Designing a nanobody against ribosomal protein bS6

The target is small ribosomal subunit protein bS6 from Candidatus Roizmanbacteria: MNVYEIAFITADDKAQEQKIVEDIITQHKGKVTQKNDWGERQFVYRMAHLSKGYYYIWNFTIEPDQLFELKKRLNITEQVVRYLILKVD

The starting binder is a nanobody: QVQLVESGGGLVQAGDSLRLSCAASGRTSSLIDMAWFRQAPGKEREFVAAILLEFGLAYYADSVRGRFTISKDNAKNTVNLRMNSLKSEDTAIYYCAASTSFPDRDGTRPSLYNYWGQGTQVTVSS

Predicted structure:
């Protein structure tokens, strides 16, 4: 098990969107270990349609051989506008 | 290693607009966040604006929200700060900064930023 950090953006600030991401991690035998405090910073996502984006930072554990499949699943998940995963060690 | 070079500073009148640029070079692929800070004489360096590079997601100090816009140029490793409706209290040396960490609680702390430019002077006369 390695420790990773994921930052991801959703279009809506709903518990459903966060649950989808957590379920995808669990489905790849990972575990969300920490949902980091966002603080009171307001992020602004500028688009032609003036959409908002909601930003989350989680720590999770997963076997390295599952990470590629996790990314493939995240890439086709429409609720996740954007994400980035960094290894923490 | 990353080098940051600011440009675009100058002397302007209150109410004017000005555009600052920060060019990043070196190992820029590790950068997560780029920001502008400013320092007026006799004051501590204060946060102005930042952008999460991968996401294009911006955040601002209250004092500049609605007047300043941070953006990135995907064709270059460059971040811009468009400053509208400038006031005399915006007079400062403006510093570009970059971080290899995700901002979490408070991306407004200078200690989160690994790399710094040498600064560009902005002077707003009344």
């Amino acid at each position: 098990m390695n420790v990773y950090e994921i930052a991801f953006i959703t279009a809506d600030d709903k518990a459903q969107e966060q649950k989808i991401v957590e379920d995808i991690i669990t489905q790849h035998k990972g575990k969300v270990t920490q949902k980091n405090d966002w603080g009171e910073r307001q992020f602004v996502y500028r688009m032609a349609h003036l959409s908002k984006g909601y930003y989350y930072i989680w720590n999770f554990t997963i076997e390295p051989d599952q990470l590629f499949e996790l990314k493939k699943r995240l890439n086709i998940t429409e609720q996740v506008v954007r994400y980035l995963i960094l290894k923490v060690d | 290693q990353v080098q940051l070079v600011e440009s675009g500073g100058g002397l302007v009148q209150a109410g004017d607009s000005l555009r600052l640029s920060c060019a990043a070079s070196g190992r820029t692929s590790s950068l997560i966040d780029m920001a502008w800070f400013r320092q007026a004489p006799g004051k501590e360096r204060e946060f102005v604006a930042a952008i999460l590079l991968e996401f294009g997601l911006a955040y601002y100090a209250d004092s500049v929200r609605g007047r300043f816009t941070i953006s990135k140029d995907n064709a270059k490793n460059t971040v811009n700060l468009r400053m509208n409706s400038l006031k005399s209290e915006d007079t400062a040396i403006y510093y570009c900064a970059a971080s290899t960490s995700f901002p979490d609680r408070d991306g407004t702390r200078p200690s989160l930023y690994n790399y710094w430019g040498q600064g560009t002077q902005v002077t707003v006369s009344s």

The site on the target comprises strand residues Glu5, Ala7, Ile9, Asp37, Trp38, Arg41, Gln42, Tyr55, Arg82, Tyr83, Leu84 and Leu86, and loop residues Phe43, Val44, Tyr45 and Met47. Numbering runs sequentially along each chain rather than by an antibody scheme, and all mutations are in the binder.

Every structure here, and every gain or loss in binding, is a computational estimate rather than a measurement. Each round is compared with the best design so far, called the reference. At first this is the starting nanobody, which cannot be placed reliably on the target.

Round 1. Q: What happens with F55T in CDR2 and T108K in CDR3, which trade an aromatic ring for a small polar group and add a positive charge? Neither old residue has known contacts. A: The variant is predicted to bind worse. Its placement is also uncertain, so no contact explains the drop, and the starting design remains the reference.

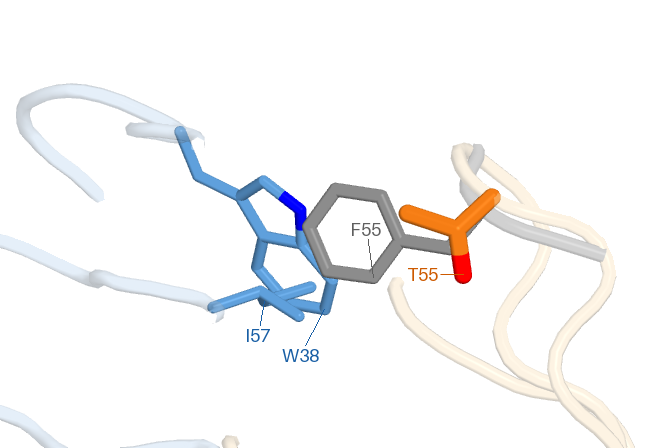
F55T near target Trp38 and Ile57, with the old binder laid onto the new pose; in close-ups the old side chain is gray, the new one orange and target residues blue. In every panel, a dashed line is a polar contact in that particular model; some don't hold up in repeat predictions, and the text doesn't count them.

Round 2. Q: How do Y59M in CDR2 and D104E in CDR3 fare, again with no known partners to lose? One swaps a ring for a flexible chain, and the other lengthens an acid. A: Computed binding goes down. No dependable pose emerges to show why, and both are dropped.

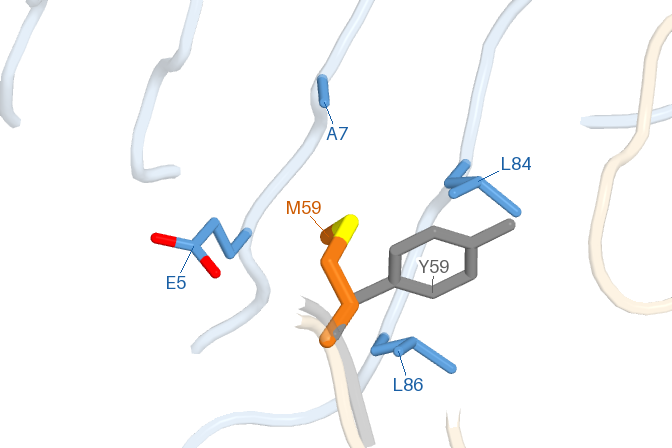
Y59M with target Glu5, Ala7, Leu84 and Leu86, the old binder laid onto the new pose.

Round 3. Q: What about G56D in CDR2 with F102T, P103I and G107L in CDR3? The old contacts are unknown, but replacing two glycines and a proline changes the shapes these loops can adopt. A: This design is predicted to bind worse and is set aside. Its position stays unresolved, and the four effects cannot be separated.

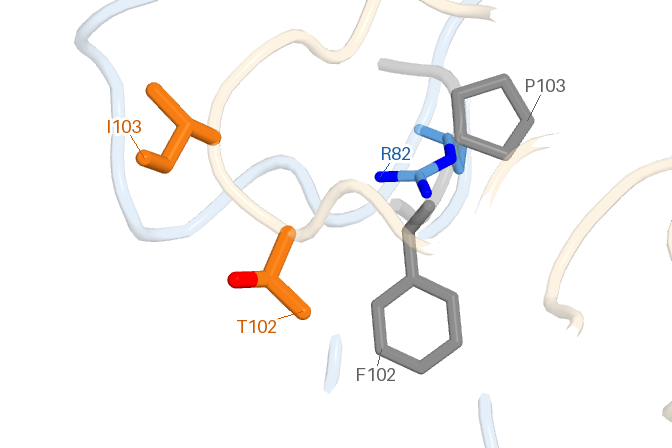
F102T and P103I with target Arg82, the old binder laid onto the new pose.

Round 4. Q: Suppose P103I is paired with D106E, changing only two CDR3 residues of unknown contacts. Which way does the prediction move? A: Computed binding goes down, with no trustworthy interface to inspect. Both variants carrying Ile103 fall below the start, though neither tests it alone.

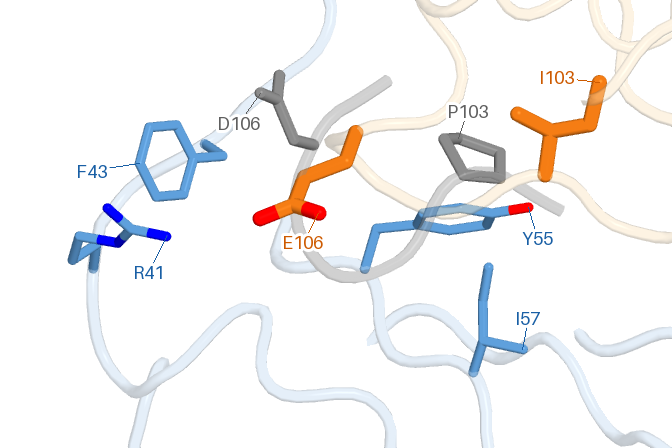
P103I and D106E with target Arg41, Phe43, Tyr55 and Ile57.

Round 5. Q: What follows from E54W and G56L in CDR2, plus T100V and F102I in CDR3? None of the old residues has an established partner, and all the new ones are hydrophobic. A: The design is predicted to bind better, takes a well-defined pose and becomes the reference. Binder Trp54 lies against target Arg82, Tyr83 and Leu84, with a backbone hydrogen bond to Arg82. Binder Leu56 nestles against target Phe43, Tyr45 and Met47 and forms a backbone-to-backbone hydrogen bond with Val44. Binder Ile102 meets target Glu5, Ile57, Leu84 and Leu86, while binder Val100 only grazes that last leucine. Covering this largely nonpolar surface probably drives the gain, but no single mutation can claim it.

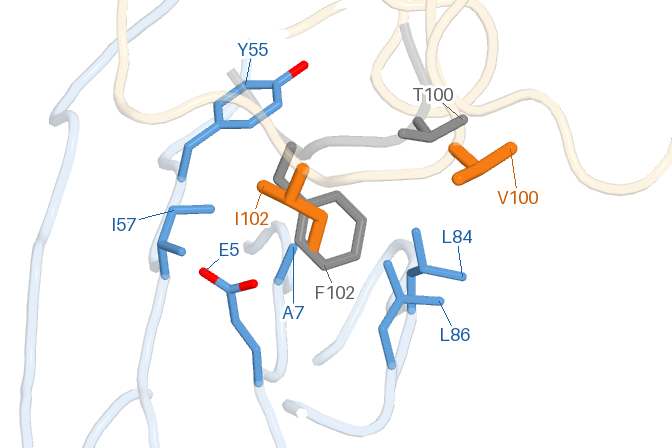
F102I and T100V with target Glu5, Ala7, Tyr55, Ile57, Leu84 and Leu86.

Round 6. Q: What if W54E and L56G restore the original CDR2? Binder Trp54 covers target Arg82 to Leu84, and binder Leu56 sits against the target loop around Phe43. A: Computed binding goes down sharply and the defined pose is lost, so the reference stands. Binder Val100 and Ile102 are evidently not enough by themselves. At least one of the two CDR2 side chains matters, probably for the nonpolar surface it buries.

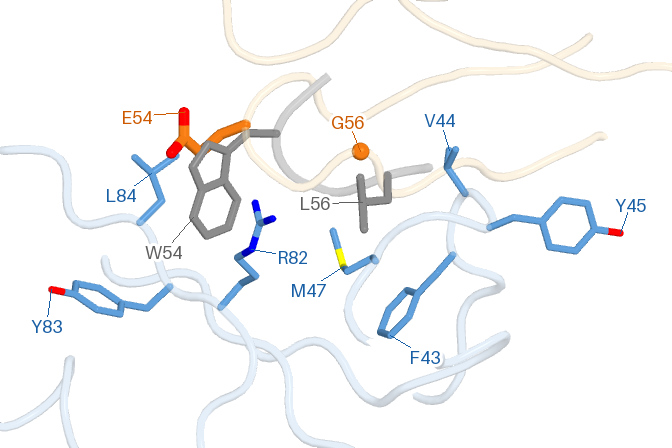
L56G and W54E with target Phe43, Val44, Tyr45, Met47, Arg82, Tyr83 and Leu84.

Round 7. Q: How does the CDR2 set W54Q, F55W, L56Y and L57I compare? Besides the contacts at 54 and 56, binder Phe55 touches target Ala7, Trp38 and Tyr55, with a backbone hydrogen bond to that tyrosine. Binder Leu57 rests on target Trp38, Arg41 and Tyr55. A: The variant is predicted to bind far worse and is discarded, with no reliable pose. Reshaping four consecutive contact residues may spoil the fit even though most remain hydrophobic.

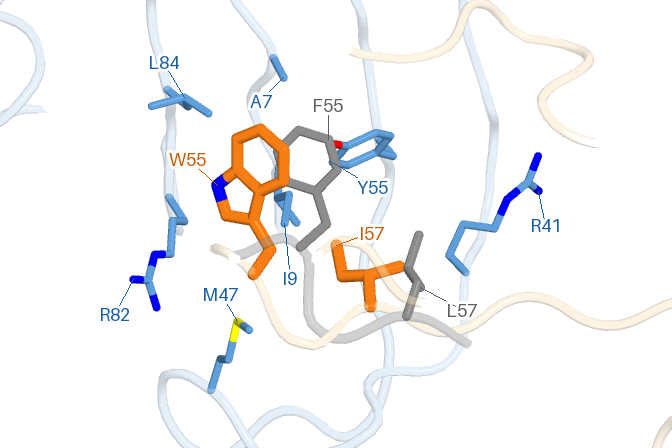
F55W and L57I with target Ala7, Ile9, Arg41, Met47, Tyr55, Arg82 and Leu84.

Round 8. Q: What do W54F and L56F do, putting a smaller ring where the binder meets target Arg82 to Leu84 and a larger side chain where it meets Phe43, Tyr45 and Met47? A: Computed binding goes down, though less steeply than in round 7, and the placement becomes uncertain. The reference keeps Trp54 and Leu56. Both replacements are nonpolar, which suggests that shape counts too.

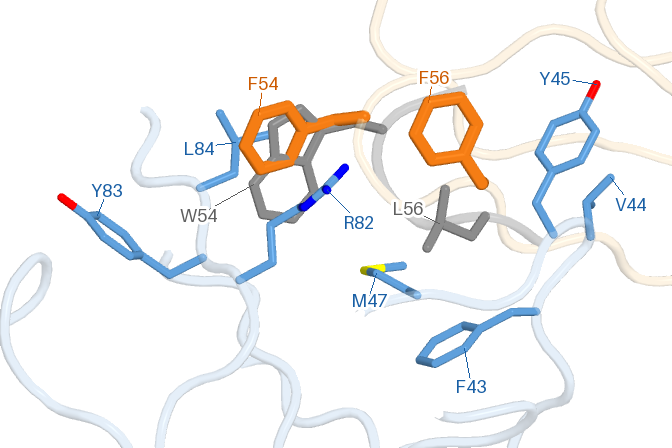
L56F and W54F with target Phe43, Val44, Tyr45, Met47, Arg82, Tyr83 and Leu84.

Round 9. Q: What comes of L53F with F55A? Binder Leu53 only brushes target Arg82, whereas binder Phe55 contacts target Ala7, Trp38 and Tyr55. A: The pair is predicted to bind much worse, loses the clear pose and is not kept. Alanine may leave a gap at 55, or the new ring at 53 may disturb the loop.

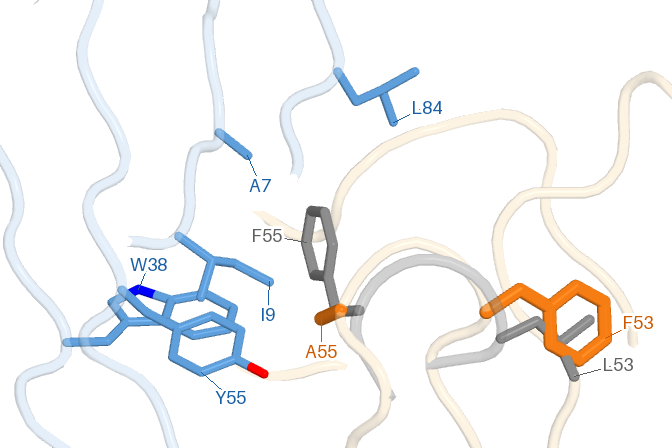
F55A and L53F with target Ala7, Ile9, Trp38, Tyr55 and Leu84.

Round 10. Q: Where do F55Y, L56V, S101T and I102D lead? Binder Phe55 faces target Ala7, and binder Leu56 the Phe43 loop. In CDR3, Ser101 skims target Leu86, and Ile102 contacts target Glu5, Ile57, Leu84 and Leu86. A: Computed binding goes down a long way, leaving no dependable pose, and the reference holds. An aspartate among nonpolar side chains and beside a glutamate is a plausible liability, but three other mutations share suspicion.

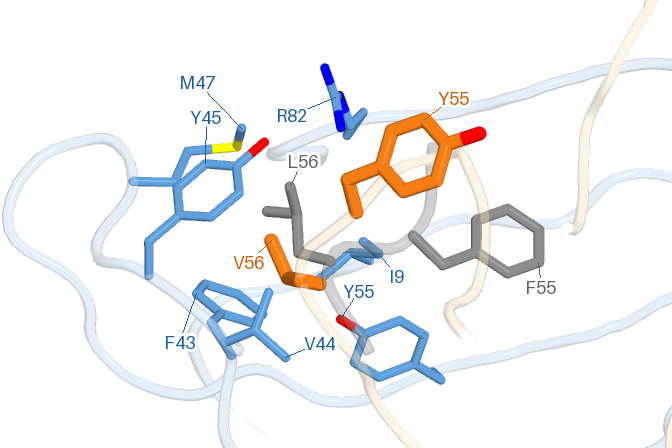
F55Y and L56V, laid onto the earlier design's pose, with target Ile9, Phe43, Val44, Tyr45, Met47, Tyr55 and Arg82.

Round 11. Q: What is the effect of I32L in CDR1 with L57V, S101D and P103R? Binder Ile32 leans on target Leu86, and binder Leu57 on target Trp38, Arg41 and Tyr55. Binder Ser101 and Pro103 just reach target Leu86 and Trp38, respectively. A: The design is predicted to bind far worse, cannot be placed with confidence and is dropped. Valine may be too short at 57, and the new charges may be costly beside nonpolar groups.

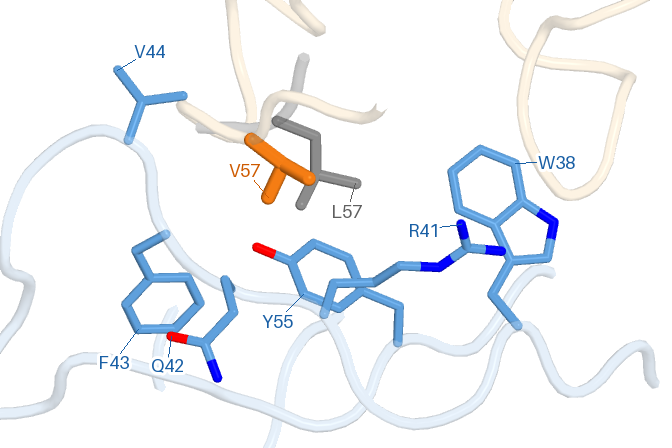
L57V with target Trp38, Arg41, Gln42, Phe43, Val44 and Tyr55.

Round 12. Q: What if L56G and I102F restore two starting residues while Trp54 stays? Binder Leu56 contacts the target's Phe43 loop, and binder Ile102 the patch around target Leu84 and Leu86. A: Computed binding goes down steeply and the pose becomes unreliable, so the reference is unchanged. Trp54, even with Val100, apparently cannot hold the interface without one or both of these aliphatic side chains.

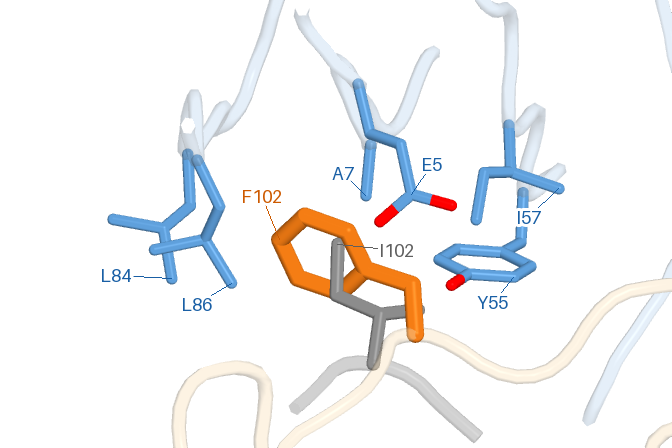
I102F with target Glu5, Ala7, Tyr55, Ile57, Leu84 and Leu86.

Round 13. Q: How do I32Y, L52V, L56M and L57K fare together? Binder Ile32 touches target Leu86, binder Leu52 and Leu57 both touch target Trp38, and binder Leu56 lies along the Phe43 loop. A: This variant is predicted to bind much worse and is rejected, with its position unresolved. Lysine at 57 would bring a positive charge near target Arg41, one possible cause among several.

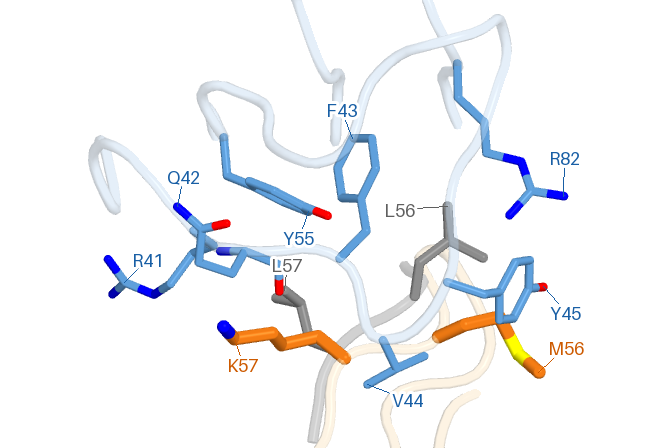
L57K and L56M, laid onto the earlier design's pose, with target Arg41, Gln42, Phe43, Val44, Tyr45, Tyr55 and Arg82.

Round 14. Q: What about W54Y, L56V, V100L and S101A? The first two alter the binder's contacts with target Arg82 to Leu84 and the Phe43 loop, and the others replace residues in marginal contact with target Leu86. A: Computed binding goes down heavily, no firm pose survives, and none of the four is kept. Smaller side chains at 54 and 56 are the likelier cause, since those positions make far more contact.

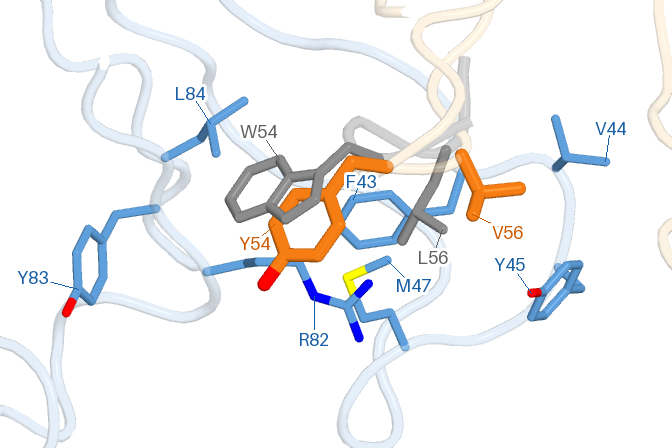
L56V and W54Y with target Phe43, Val44, Tyr45, Met47, Arg82, Tyr83 and Leu84.

Round 15. Q: What results from F55L with L56G? Binder Phe55 sits against target Ala7, Trp38 and Tyr55, and binder Leu56 against target Phe43, Tyr45 and Met47. A: The pair is predicted to bind far worse and has no settled pose, so the reference stays. All three variants that return to Gly56 fall sharply, perhaps because glycine both removes the packing and loosens the backbone that bonds to target Val44.

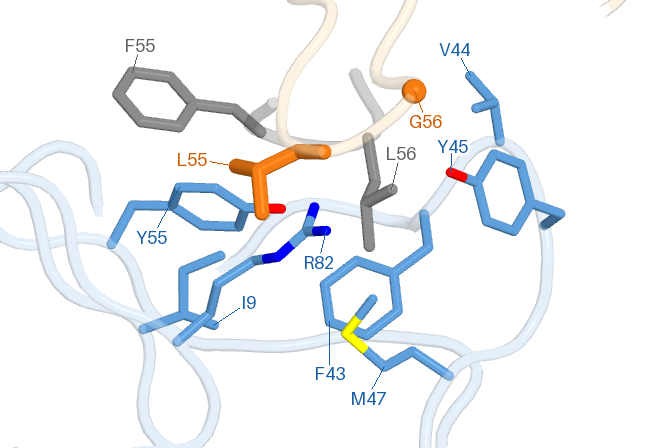
F55L and L56G, laid onto the earlier design's pose, with target Ile9, Phe43, Val44, Tyr45, Met47, Tyr55 and Arg82.

Round 16. Q: And what results from F55L with L53P? Binder Phe55 has the same three partners, and binder Leu53 makes only glancing contact with target Arg82. A: Computed binding goes up by a large margin, and this becomes the reference. Binder Pro53 still just brushes Arg82. Binder Leu55 keeps the contact with target Ala7 and the backbone hydrogen bond to target Tyr55, but gives up packing against Trp38 and Tyr55.

The neighbours shift too. Binder Trp54 exchanges its packing against target Tyr83 and Leu84 for a hydrogen bond to the Tyr83 backbone. Binder Leu56 reaches target Arg82, binder Ile32 reaches target Leu84, and binder Leu52 leaves target Trp38. Proline may stiffen CDR2 while the smaller leucine lets it reseat, though neither is tested alone. The loss in round 15 now looks more likely to come from Gly56.

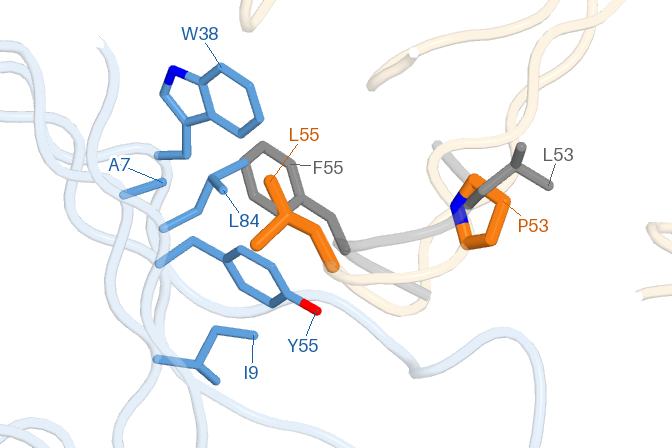
F55L and L53P with target Ala7, Ile9, Trp38, Tyr55 and Leu84.

Round 17. Q: What do V100T and S101A do, restoring one hydroxyl in CDR3 and removing the next? Both old residues only graze target Leu86. A: The design is predicted to bind better and becomes the reference. The new residues touch Leu86 just as lightly, so the contacts do not explain the gain. Valine at 100 is evidently dispensable here, and Ala101, part of the loss in round 14, is acceptable in this setting.

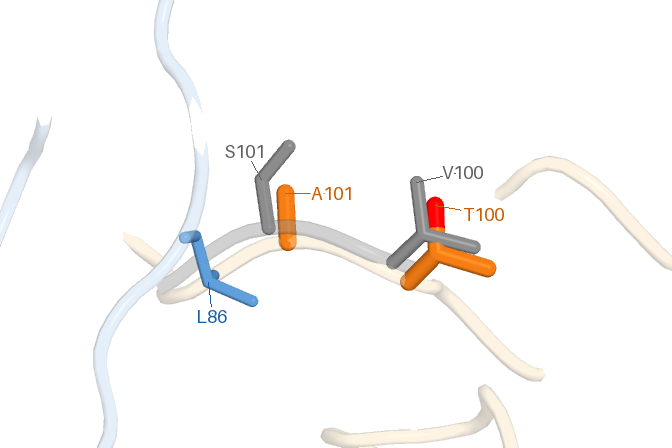
V100T and S101A with target Leu86.

The best design overall comes from round 17: QVQLVESGGGLVQAGDSLRLSCAASGRTSSLIDMAWFRQAPGKEREFVAAILPWLLLAYYADSVRGRFTISKDNAKNTVNLRMNSLKSEDTAIYYCAASTAIPDRDGTRPSLYNYWGQGTQVTVSS

It carries L53P, E54W, F55L, G56L, S101A and F102I, has a confidently modelled interface, and is predicted to bind far better than the start.

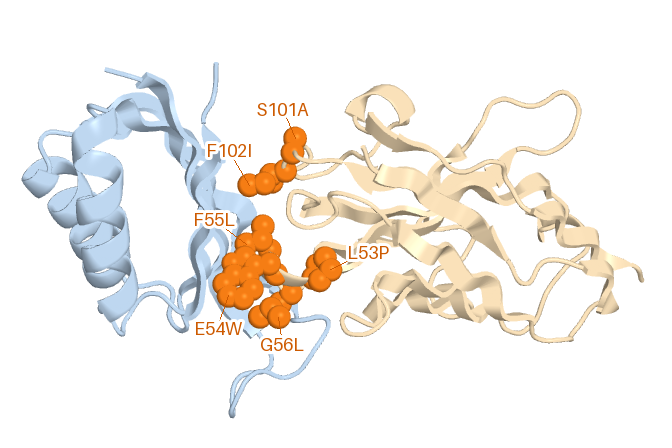
The final complex, with the target pale blue, the binder pale orange and side chains that differ from the start as orange spheres.

What does this target want from a binder? The predictions favor a closely fitted hydrophobic stretch in CDR2, following Pro53. Position 54 suits tryptophan, which lies on target Arg82 and hydrogen-bonds to it and to the Tyr83 backbone. Leucine at 55 covers target Ala7 and Leu84, with a backbone bond to target Tyr55. Leucine at 56 fits against target Phe43, Tyr45, Met47 and Arg82 and pairs its backbone with Val44. Leucine at 57 rests on target Trp38, Arg41 and Tyr55.

Nonpolar side chains complete the modelled interface. Binder Ile102 meets target Trp38, Leu84 and Leu86, binder Ile32 meets target Leu84, and binder Ile51 and Ala58 meet target Val44. Binder Arg105 lies on target Trp38, although its charge sits close to target Arg41, a possible repulsion that remains untested.

The predictions argue against glycine at 56, against charged residues at 54, 57 or 102, and against assuming that one hydrophobic side chain can stand in for another. Every variant that replaces Trp54, Leu56, Leu57 or Ile102 is predicted to bind worse, but always alongside other mutations, so the evidence supports this combination more firmly than any one residue in it.